How does an antibody hold a loop in which two aspartates sit between two isoleucines? Charged groups pay a price for leaving water unless they find polar partners, while their greasy neighbours prefer to be covered. That is the problem posed by this site on the growth inhibitor PemK from Arcobacteraceae. Every structure here is predicted, and every verdict on binding is computed from those structures rather than measured.

The target sequence is: MNILQYNIYTFNSENSEEMIYAVVLSPNEMNEVLKTVIVAPLCNQCDITPTTFLIDDITRVRLDQITTIEKINVDNYIAKINDSQIQKIKNTLDEMLIK

The starting antibody Fv is: VH: EVQLVESGGGLIQPGGSLRLSCVVSGFYLGHYQMSWIRQAPGKGLEWVSVIYLMGNTDYADSVKGRFTISRDSSQNTLYLQMNSLRAEDTAVYYCARLFEDFVAWGQGTLVTVSS VL: DIQMTQSPSPLSASVGDRVTITCQASQDISNKLNWYQQKPGKAPKLLIHDATSLQAGVPSRFSGSGSGTDFTFTISSLQPEDIATYYCQQSYGLPKTFGGGTKVEIK

The predicted pose of the binder on its target:
């Protein structure tokens, strides 16, 4: 499966029977060559913080929980976030990590 | 240009079933949550169902257990399966993209449930 | 569910009149209120989002105000093409709920 930036996938978890829902943050050039991808997990009923925001009425992206997952753990493609949400991610990451 | 086109409405007897379709163009359905909203003749707007990005669904209490929302993102189509129809389900059914200012509505399809 | 109470309904006014429609939420919804216009036989059209923000292409005679529980929609000078039913809709809680509508007529 081709794993694409700003798309949402499920991933198998080594520590749990439950699937991880996550949006891919790493650029496609990295995703093509490395064994891993960088992701932000999604949640439905987590606290709203400056680094956690809605991408639909119930689904939140947790940018304070960025992690690396091996590509072999990818399970299914779910969805893709829109350009406005991508820009929110970029702005938040810039504030968190770059400044 | 954003368009949502509903189909599958018609006249049906109580207890019957219908499946509504909504073909979407001008945006990719998989980027947004999608909703069904209905409007009984001469009445206001009533939320019916929603499917979220992660595939979770939710329903108004009046239709829970009878209606099922689903999507086929490869065909850019939203569905509403309506079973055990009642007279009070008579309405124009709208397919809608409703999230923040990303708002688009179809023109609706009429469902009439009558003996 | 968050109840939305809309008034008046119906409303009759003359061309050129200032028209005011109110919407009250059963709980604090911040500024998460939208206003829709629905003409007969047509789908609803979003006019105002987040209580005060006018959609592109919407005439400036339309405006919204308020926050918390009390919201107001205003047409500064009613035009014949403004004959429609107007709905408020909260987008703060789930499910998203609509007011009962205000049918605006020219007398």
């Amino acid at each position: 499966m081709n794993i694409l930036q700003y798309n949402i996938y499920t991933f198998n978890s080594e520590n749990s029977e439950e699937m991880i829902y996550a949006v891919v943050l790493s650029p496609n050039e990295m995703n093509e060559v490395l064994k891993t991808v960088i992701v932000a997990p999604l949640c439905n009923q987590c606290d709203i913080t400056p680094t956690t925001f809605l991408i639909d009425d119930i689904t939140r992206v947790r940018l304070d929980q960025i992690t690396t997952i091996e590509k072999i753990n990818v399970d299914n493609y779910i969805a893709k976030i829109n350009d406005s949400q991508i820009q929110k991610i970029k702005n938040t990451l810039d504030e968190m990590l770059i400044k | 240009e954003v368009q949502l086109v509903e189909s599958g409405g018609g006249l049906i007897q109580p207890g019957g079933s219908l499946r509504l379709s909504c073909v979407v163009s001008g945006f990719y359905l998989g980027h947004y949550q999608m909703s069904w909203i209905r409007q009984a003749p001469g009445k206001g707007l009533e939320w019916v169902s929603v499917i979220y990005l992660m595939g979770n669904t939710d329903y108004a209490d009046s239709v829970k257990g009878r209606f099922t929302i689903s999507r086929d993102s490869s065909q850019n189509t939203l569905y509403l399966q309506m079973n055990s129809l009642r007279a009070e389900d008579t309405a124009v059914y709208y397919c809608a993209r409703l999230f923040e200012d990303f708002v688009a509505w179809g023109q609706g399809t009429l469902v009439t449930v009558s003996s | 569910d968050i109840q939305m109470t809309q008034s008046p309904s119906p409303l009759s006014a003359s061309v050129g009149d200032r028209v005011t429609i109110t919407c009250q939420a059963s709980q604090d919804i911040s500024n998460k209120l939208n206003w829709y216009q629905q003409k007969p036989g047509k789908a609803p059209k979003l006019l105002i989002h987040d209580a005060t923000s006018l959609q592109a292409g919407v005439p400036s005679r339309f405006s919204g105000s308020g926050s918390g529980t009390d919201f107001t929609f205003t047409i500064s000078s009613l035009q014949p093409e403004d004959i429609a039913t107007y709905y408020c809709q909260q987008s703060y809680g789930l499910p998203k709920t609509f007011g009962g509508g205000t049918k605006v007529e020219i007398k």

Numbering runs sequentially along each chain. Binder residues carry VH or VL, and residues without a prefix belong to the target. Each round makes one swap in the running best, which at first is the starting design.

Does VL K96Y weaken or strengthen the predicted grip on the target? It weakens it greatly. VL K96, in CDR-L3, forms a salt bridge with D57 in the target's loop. With tyrosine there, the model finds no reliable way to seat the antibody. A neutral ring cannot balance a carboxylate, so the lost charge is a likely cause.

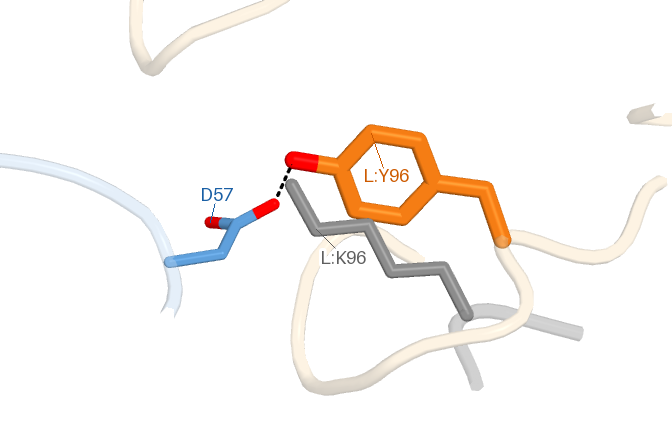
VL K96Y beside D57, with the old side chain gray, the new one orange and the target's residues blue. Only one of the repeated predictions is pictured each time, with dashes for its possible hydrogen bonds; only those that persist from model to model count as bonds in the text.

Does VH Q33N reduce predicted binding? Yes, sharply. VH Q33, in CDR-H1, rests against D56 and D57 and hydrogen bonds to both the side chain and the backbone of D57. Asparagine offers the same amide on an arm one carbon shorter, yet the complex no longer settles into a convincing arrangement. Reach seems to matter as much as the chemical group.

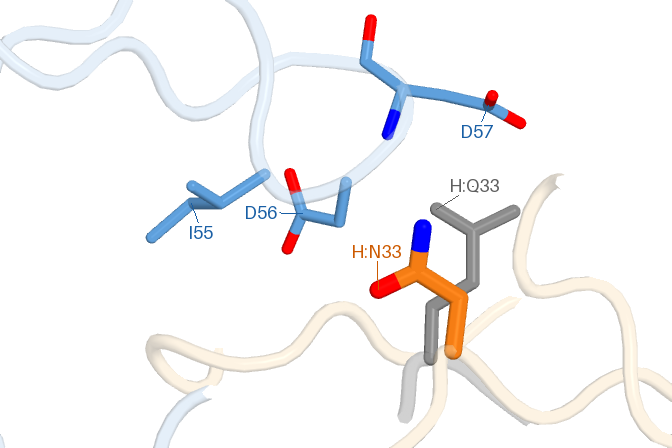
VH Q33N, laid onto the earlier design's pose, with I55, D56 and D57.

A quick one: does VH L53Y make the modelled binding better? No, it makes it worse. VH L53, in CDR-H2, leans on I55 while its backbone hydrogen bonds to D56. Tyrosine keeps both, spreads onto I8, D56, A79, K80 and I81, and hydrogen bonds to the backbone of the last two. These contacts do not explain the loss, but they warn us that touching more need not mean fitting better.

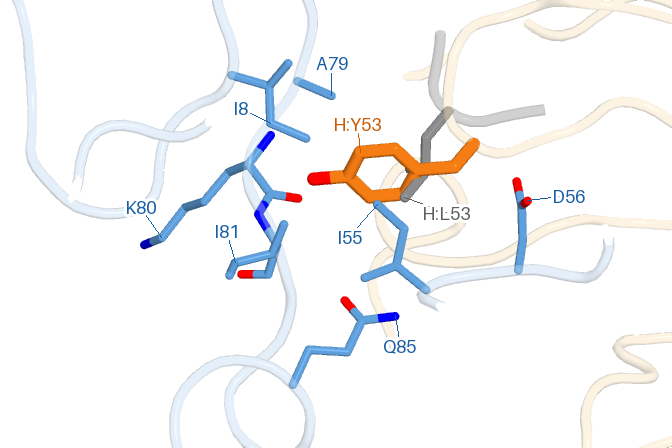
VH L53Y among I8, I55, D56, A79, K80, I81 and Q85.

Is predicted binding worse or better with VH Y52L? Much worse. The ring of VH Y52, also in CDR-H2, lies against D56 and I58. With leucine, the placement of the antibody becomes uncertain. Leucine is greasy enough for an isoleucine neighbour, so what it lacks may be tyrosine's broad, flat face or its hydroxyl.

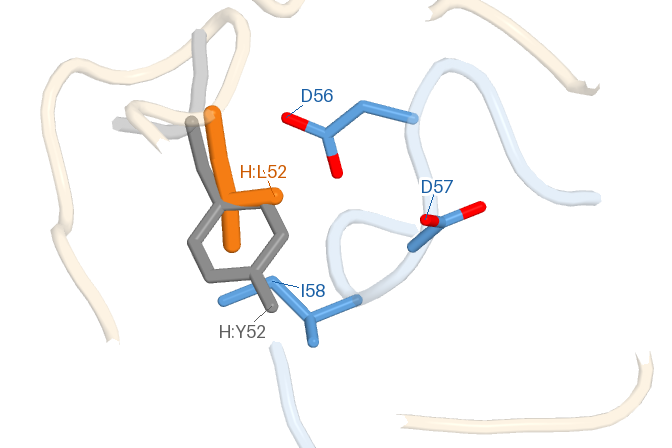
VH Y52L, laid onto the earlier design's pose, near D56, D57 and I58.

Frankly, is VH M54W bad news for binding? Yes, predicted binding suffers. VH M54 extends from CDR-H2 to meet Y21, N44 and T59. Tryptophan meets all three and adds L42 and C43, so no lost contact accounts for the result. Perhaps a flexible methionine follows this surface more comfortably than a rigid double ring.

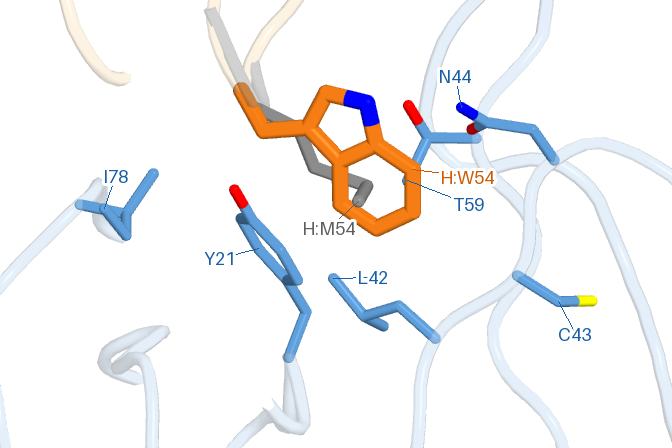
VH M54W with Y21, L42, C43, N44, T59 and I78.

Were the binder to carry VH Q33Y, how would it fare against the running best? Likely far worse. Tyrosine replaces the amide that hydrogen bonds to D57, and no dependable binding mode emerges. With both a shorter and a bulkier residue losing here, we can infer that glutamine's size and bonding geometry suit this spot closely.

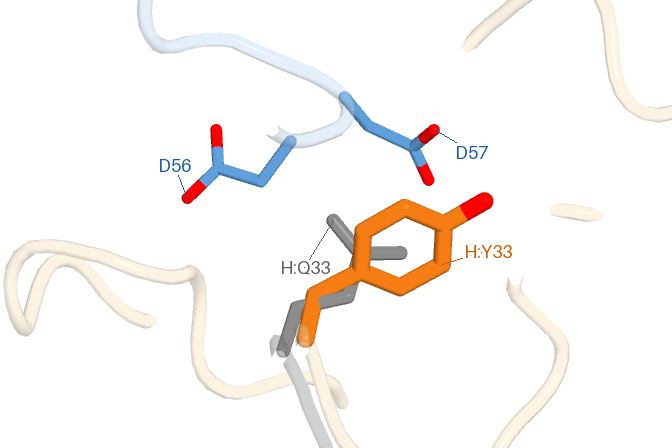
VH Q33Y, laid onto the earlier design's pose, beside D56 and D57.

Would you say VL K96R weakens or strengthens the grip? Neither: the predicted grip is essentially unchanged. Arginine preserves the salt bridge with D57 and also nestles against that residue. Set beside the tyrosine result, this suggests that the position needs a positive charge and tolerates either carrier. With nothing gained, the running best keeps its lysine.

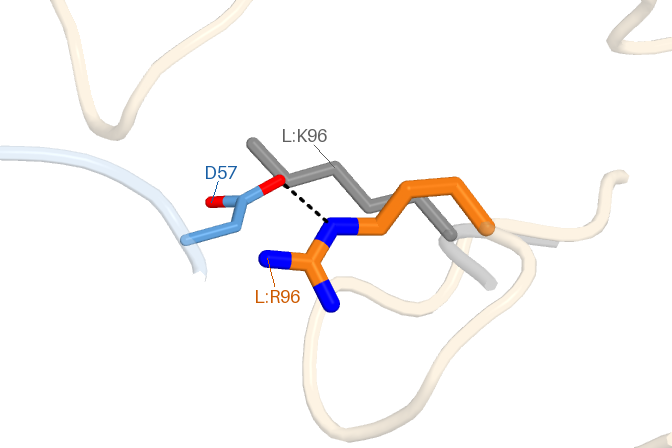
VL K96R next to D57.

Does VH L53R reduce binding in the model? Yes, by a wide margin. Leucine gives this position a compact hydrophobic contact with I55, alongside its backbone bond to D56. Arginine leaves the model without a trustworthy complex. An acidic loop may look inviting for a positive charge, but this side chain faces an isoleucine, which probably makes a poor partner.

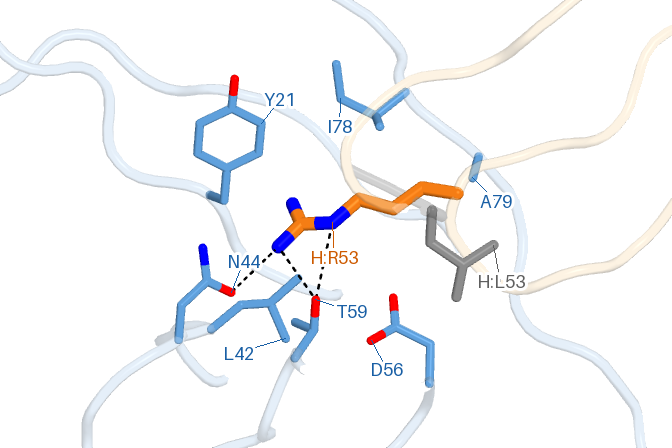
VH L53R with Y21, L42, N44, D56, T59, I78 and A79.

Does VH Y28N make the antibody bind better? Yes, predicted binding goes up. Neither the tyrosine nor the asparagine at this CDR-H1 position makes a lasting contact with the target, so direct contacts cannot tell us why. A smaller, polar residue might let the loop settle differently, though that is a guess. The swap is carried forward into a new running best.

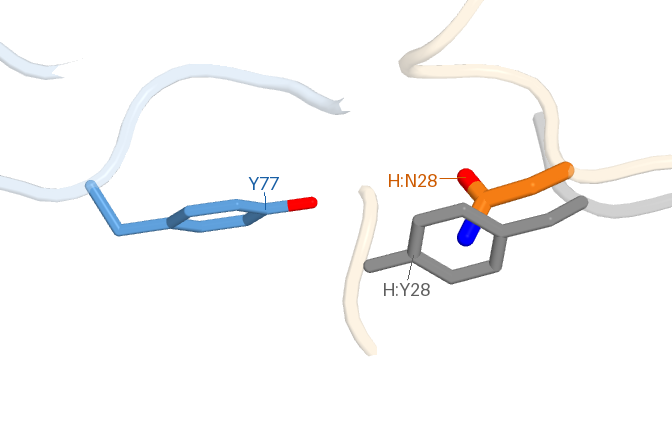
VH Y28N near Y77.

With VH Y52M, is the expected binding worse or better? Far worse. The tyrosine's contacts with D56 and I58 give way to a complex the model cannot place with confidence. Methionine is longer and more pliable than leucine but does no better, which again suggests that hydrophobic character alone cannot stand in for this ring.

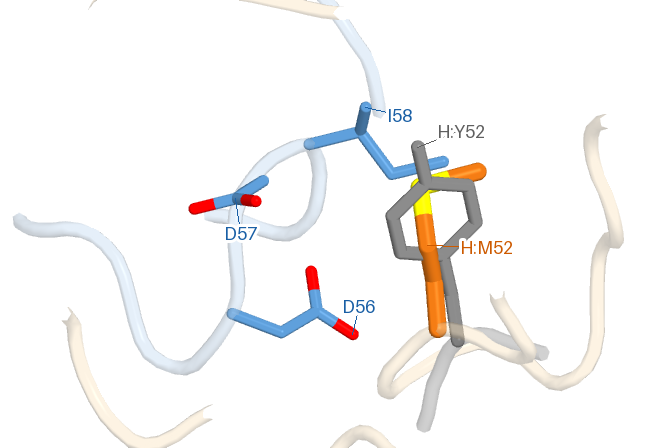
VH Y52M, laid onto the earlier design's pose, with D56, D57 and I58.

Does VH E100Y spell trouble? Yes, predicted binding suffers badly. In the running best, VH E100 in CDR-H3 forms a salt bridge with K88 on a target helix. Tyrosine gives that up and only grazes L54. Elsewhere, VH L53 gains a contact with D56, but VH N56 loses its hydrogen bond to N44. Trading a charge pair for a glancing touch plausibly explains the drop.

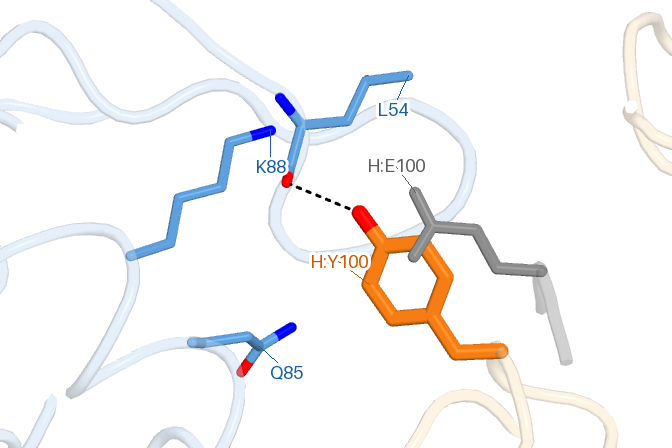
VH E100Y with L54, Q85 and K88.

How would a binder carrying VH F99W fare relative to the running best? Likely much worse. VH F99, in CDR-H3, lies along L54, I55, D56 and D57, covering the approach to the loop and its acidic pair. Tryptophan is aromatic too, but it yields no credible docking. The space may fit a single ring and leave too little room for a second.

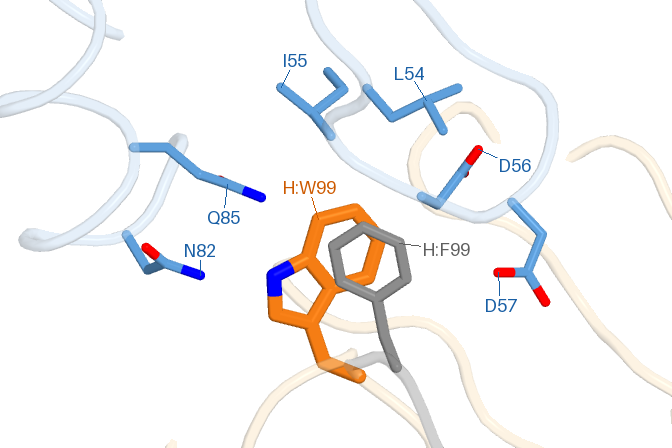
VH F99W, laid onto the earlier design's pose, among L54, I55, D56, D57, N82 and Q85.

Now that VH N28 is in place, does VH L53R weaken or strengthen the modelled grip? It weakens it severely, as before. In this background the leucine touches I8, I55 and A79, all nonpolar, and keeps its backbone bond to D56. Arginine again leaves the pose unresolved. Since neutral tyrosine also lost ground, a modest size probably matters here along with the absence of charge.

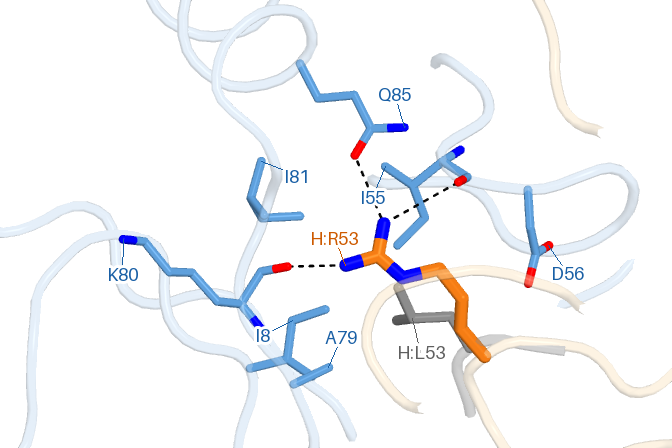
VH L53R with I8, I55, D56, A79, K80, I81 and Q85.

Does VH Q33R reduce predicted binding? Yes, drastically. Glutamine's hydrogen bonds to D57 are exchanged for a positive charge that could, in principle, pair with either aspartate, yet the model cannot settle on a complex. VL K96 already partners D57, and arginine may simply be too long for the place the amide occupies.

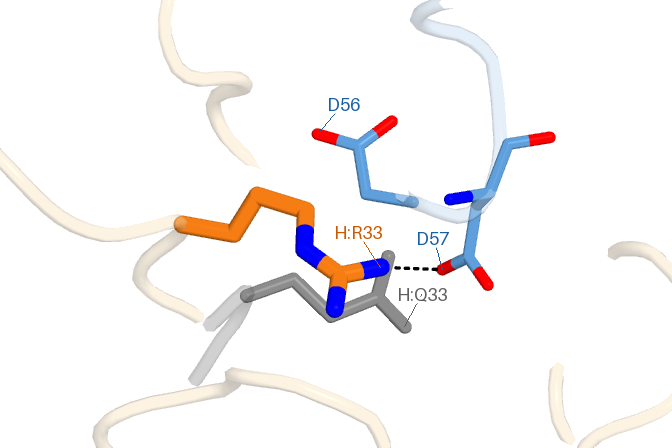
VH Q33R beside D56 and D57.

Another quick one: does VH H31D improve binding? Yes, the prediction improves. VH H31, in CDR-H1, sits against A79 and K80 on a target strand and hydrogen bonds to the K80 backbone. Aspartate gives up A79 but keeps both interactions with K80. A negative charge near that lysine may help, although no salt bridge appears. The swap joins VH Y28N in the running best.

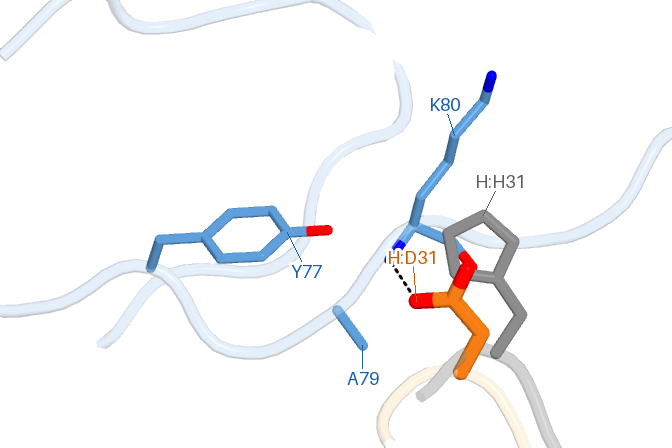
VH H31D with Y77, A79 and K80.

Is modelled binding worse or better with VH F102W? Neither; it stays about the same. VH F102, in CDR-H3, touches N82, and tryptophan reaches S84 as well. This spot seems to have room for a larger ring, but covering another small polar residue earns no evident reward. The phenylalanine stays.

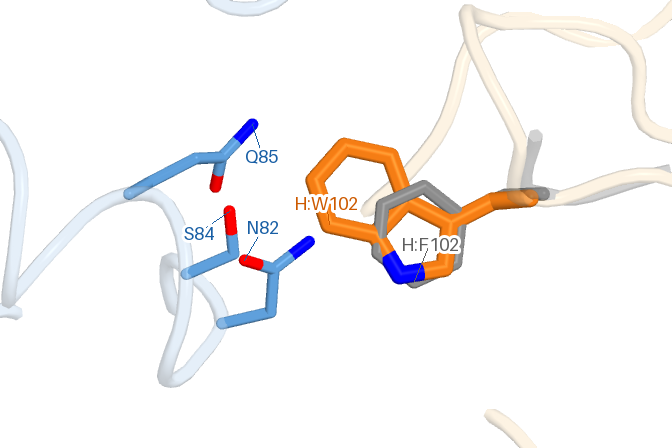
VH F102W near N82, S84 and Q85.

Is VH Y52Q bad news for the antibody? Yes, predicted binding falls steeply. The tyrosine now lies against D56, D57 and I58. Glutamine keeps all three and adds hydrogen bonds to the side chain and backbone of D57. Meanwhile, VH Q33 loses its bond to that backbone, and VH N56 loses its bond to N44. The new amide may compete with the existing one, and like leucine and methionine it lacks the ring that seems to support this arrangement.

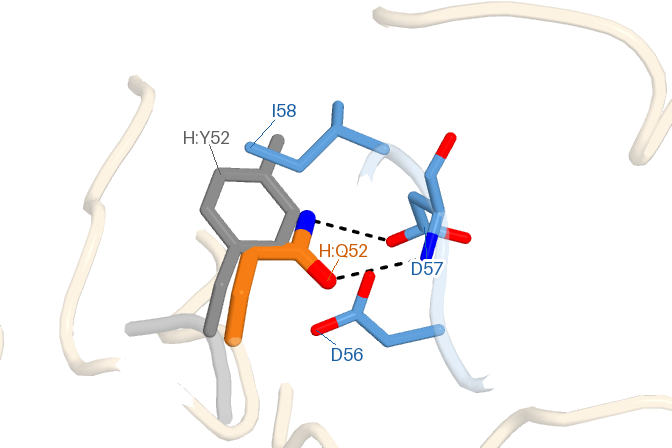
VH Y52Q with D56, D57 and I58.

Were the binder to carry VH L29D, how would it compare with the running best? Likely better. The leucine, in CDR-H1, has no consistent contact with the target, whereas the aspartate hydrogen bonds to Y77 through its own backbone. VH D31 trades its bond to the K80 backbone for a backbone-to-backbone bond with I78. VH Y32 comes to rest on A79 and takes over the bond to the K80 backbone. The gain therefore seems to come from CDR-H1 realigning along the target strand, and the swap is kept.

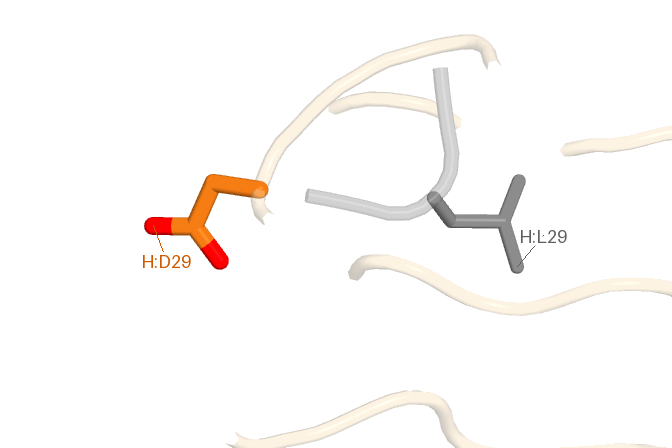
VH L29D, with the old binder laid onto the new pose and no target residue close enough to be drawn.

The overall best carries VH Y28N+L29D+H31D, all in CDR-H1. Its interface is modelled with confidence, and its predicted binding is far better than that of the starting design.

Its sequence is: VH: EVQLVESGGGLIQPGGSLRLSCVVSGFNDGDYQMSWIRQAPGKGLEWVSVIYLMGNTDYADSVKGRFTISRDSSQNTLYLQMNSLRAEDTAVYYCARLFEDFVAWGQGTLVTVSS VL: DIQMTQSPSPLSASVGDRVTITCQASQDISNKLNWYQQKPGKAPKLLIHDATSLQAGVPSRFSGSGSGTDFTFTISSLQPEDIATYYCQQSYGLPKTFGGGTKVEIK

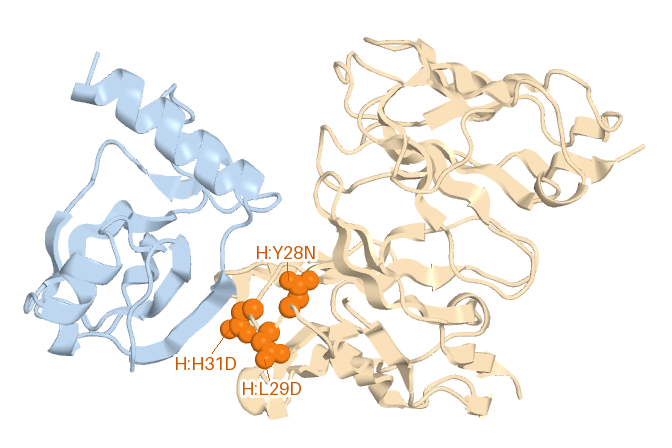
The whole final complex, with the target pale blue, the binder pale orange and the side chains that differ from the start as orange spheres.

So what does this target want from a binder? The predictions favor a closely fitted set of partners for the loop from I55 to I58. D57 takes a positive charge at VL 96, either lysine or arginine, and hydrogen bonds from glutamine at VH 33, with VL L94 alongside. Tyrosine at VH 52 and phenylalanine at VH 99 cover the loop with single rings. Leucine at VH 53 bonds to D56 through its backbone and, in the final model, contacts I8, Y21 and I78. Flexible VH M54 covers Y21, L42, C43 and T59, while VH N56 bonds to N44 and touches I58. Glutamate is preferred to tyrosine at VH 100, although its bridge to K88 is not among the final model's contacts.

Along the strand from Y77 to K80, the predictions favor small polar or acidic residues at VH 28, 29 and 31, with the contacts made largely through backbone hydrogen bonds and VH Y32. They count against removing the charge at VL 96, changing the glutamine at VH 33, losing the ring at VH 52, adding bulk at VH 53, 54 or 99, and placing arginine at VH 33 or 53 merely because acidic residues lie nearby.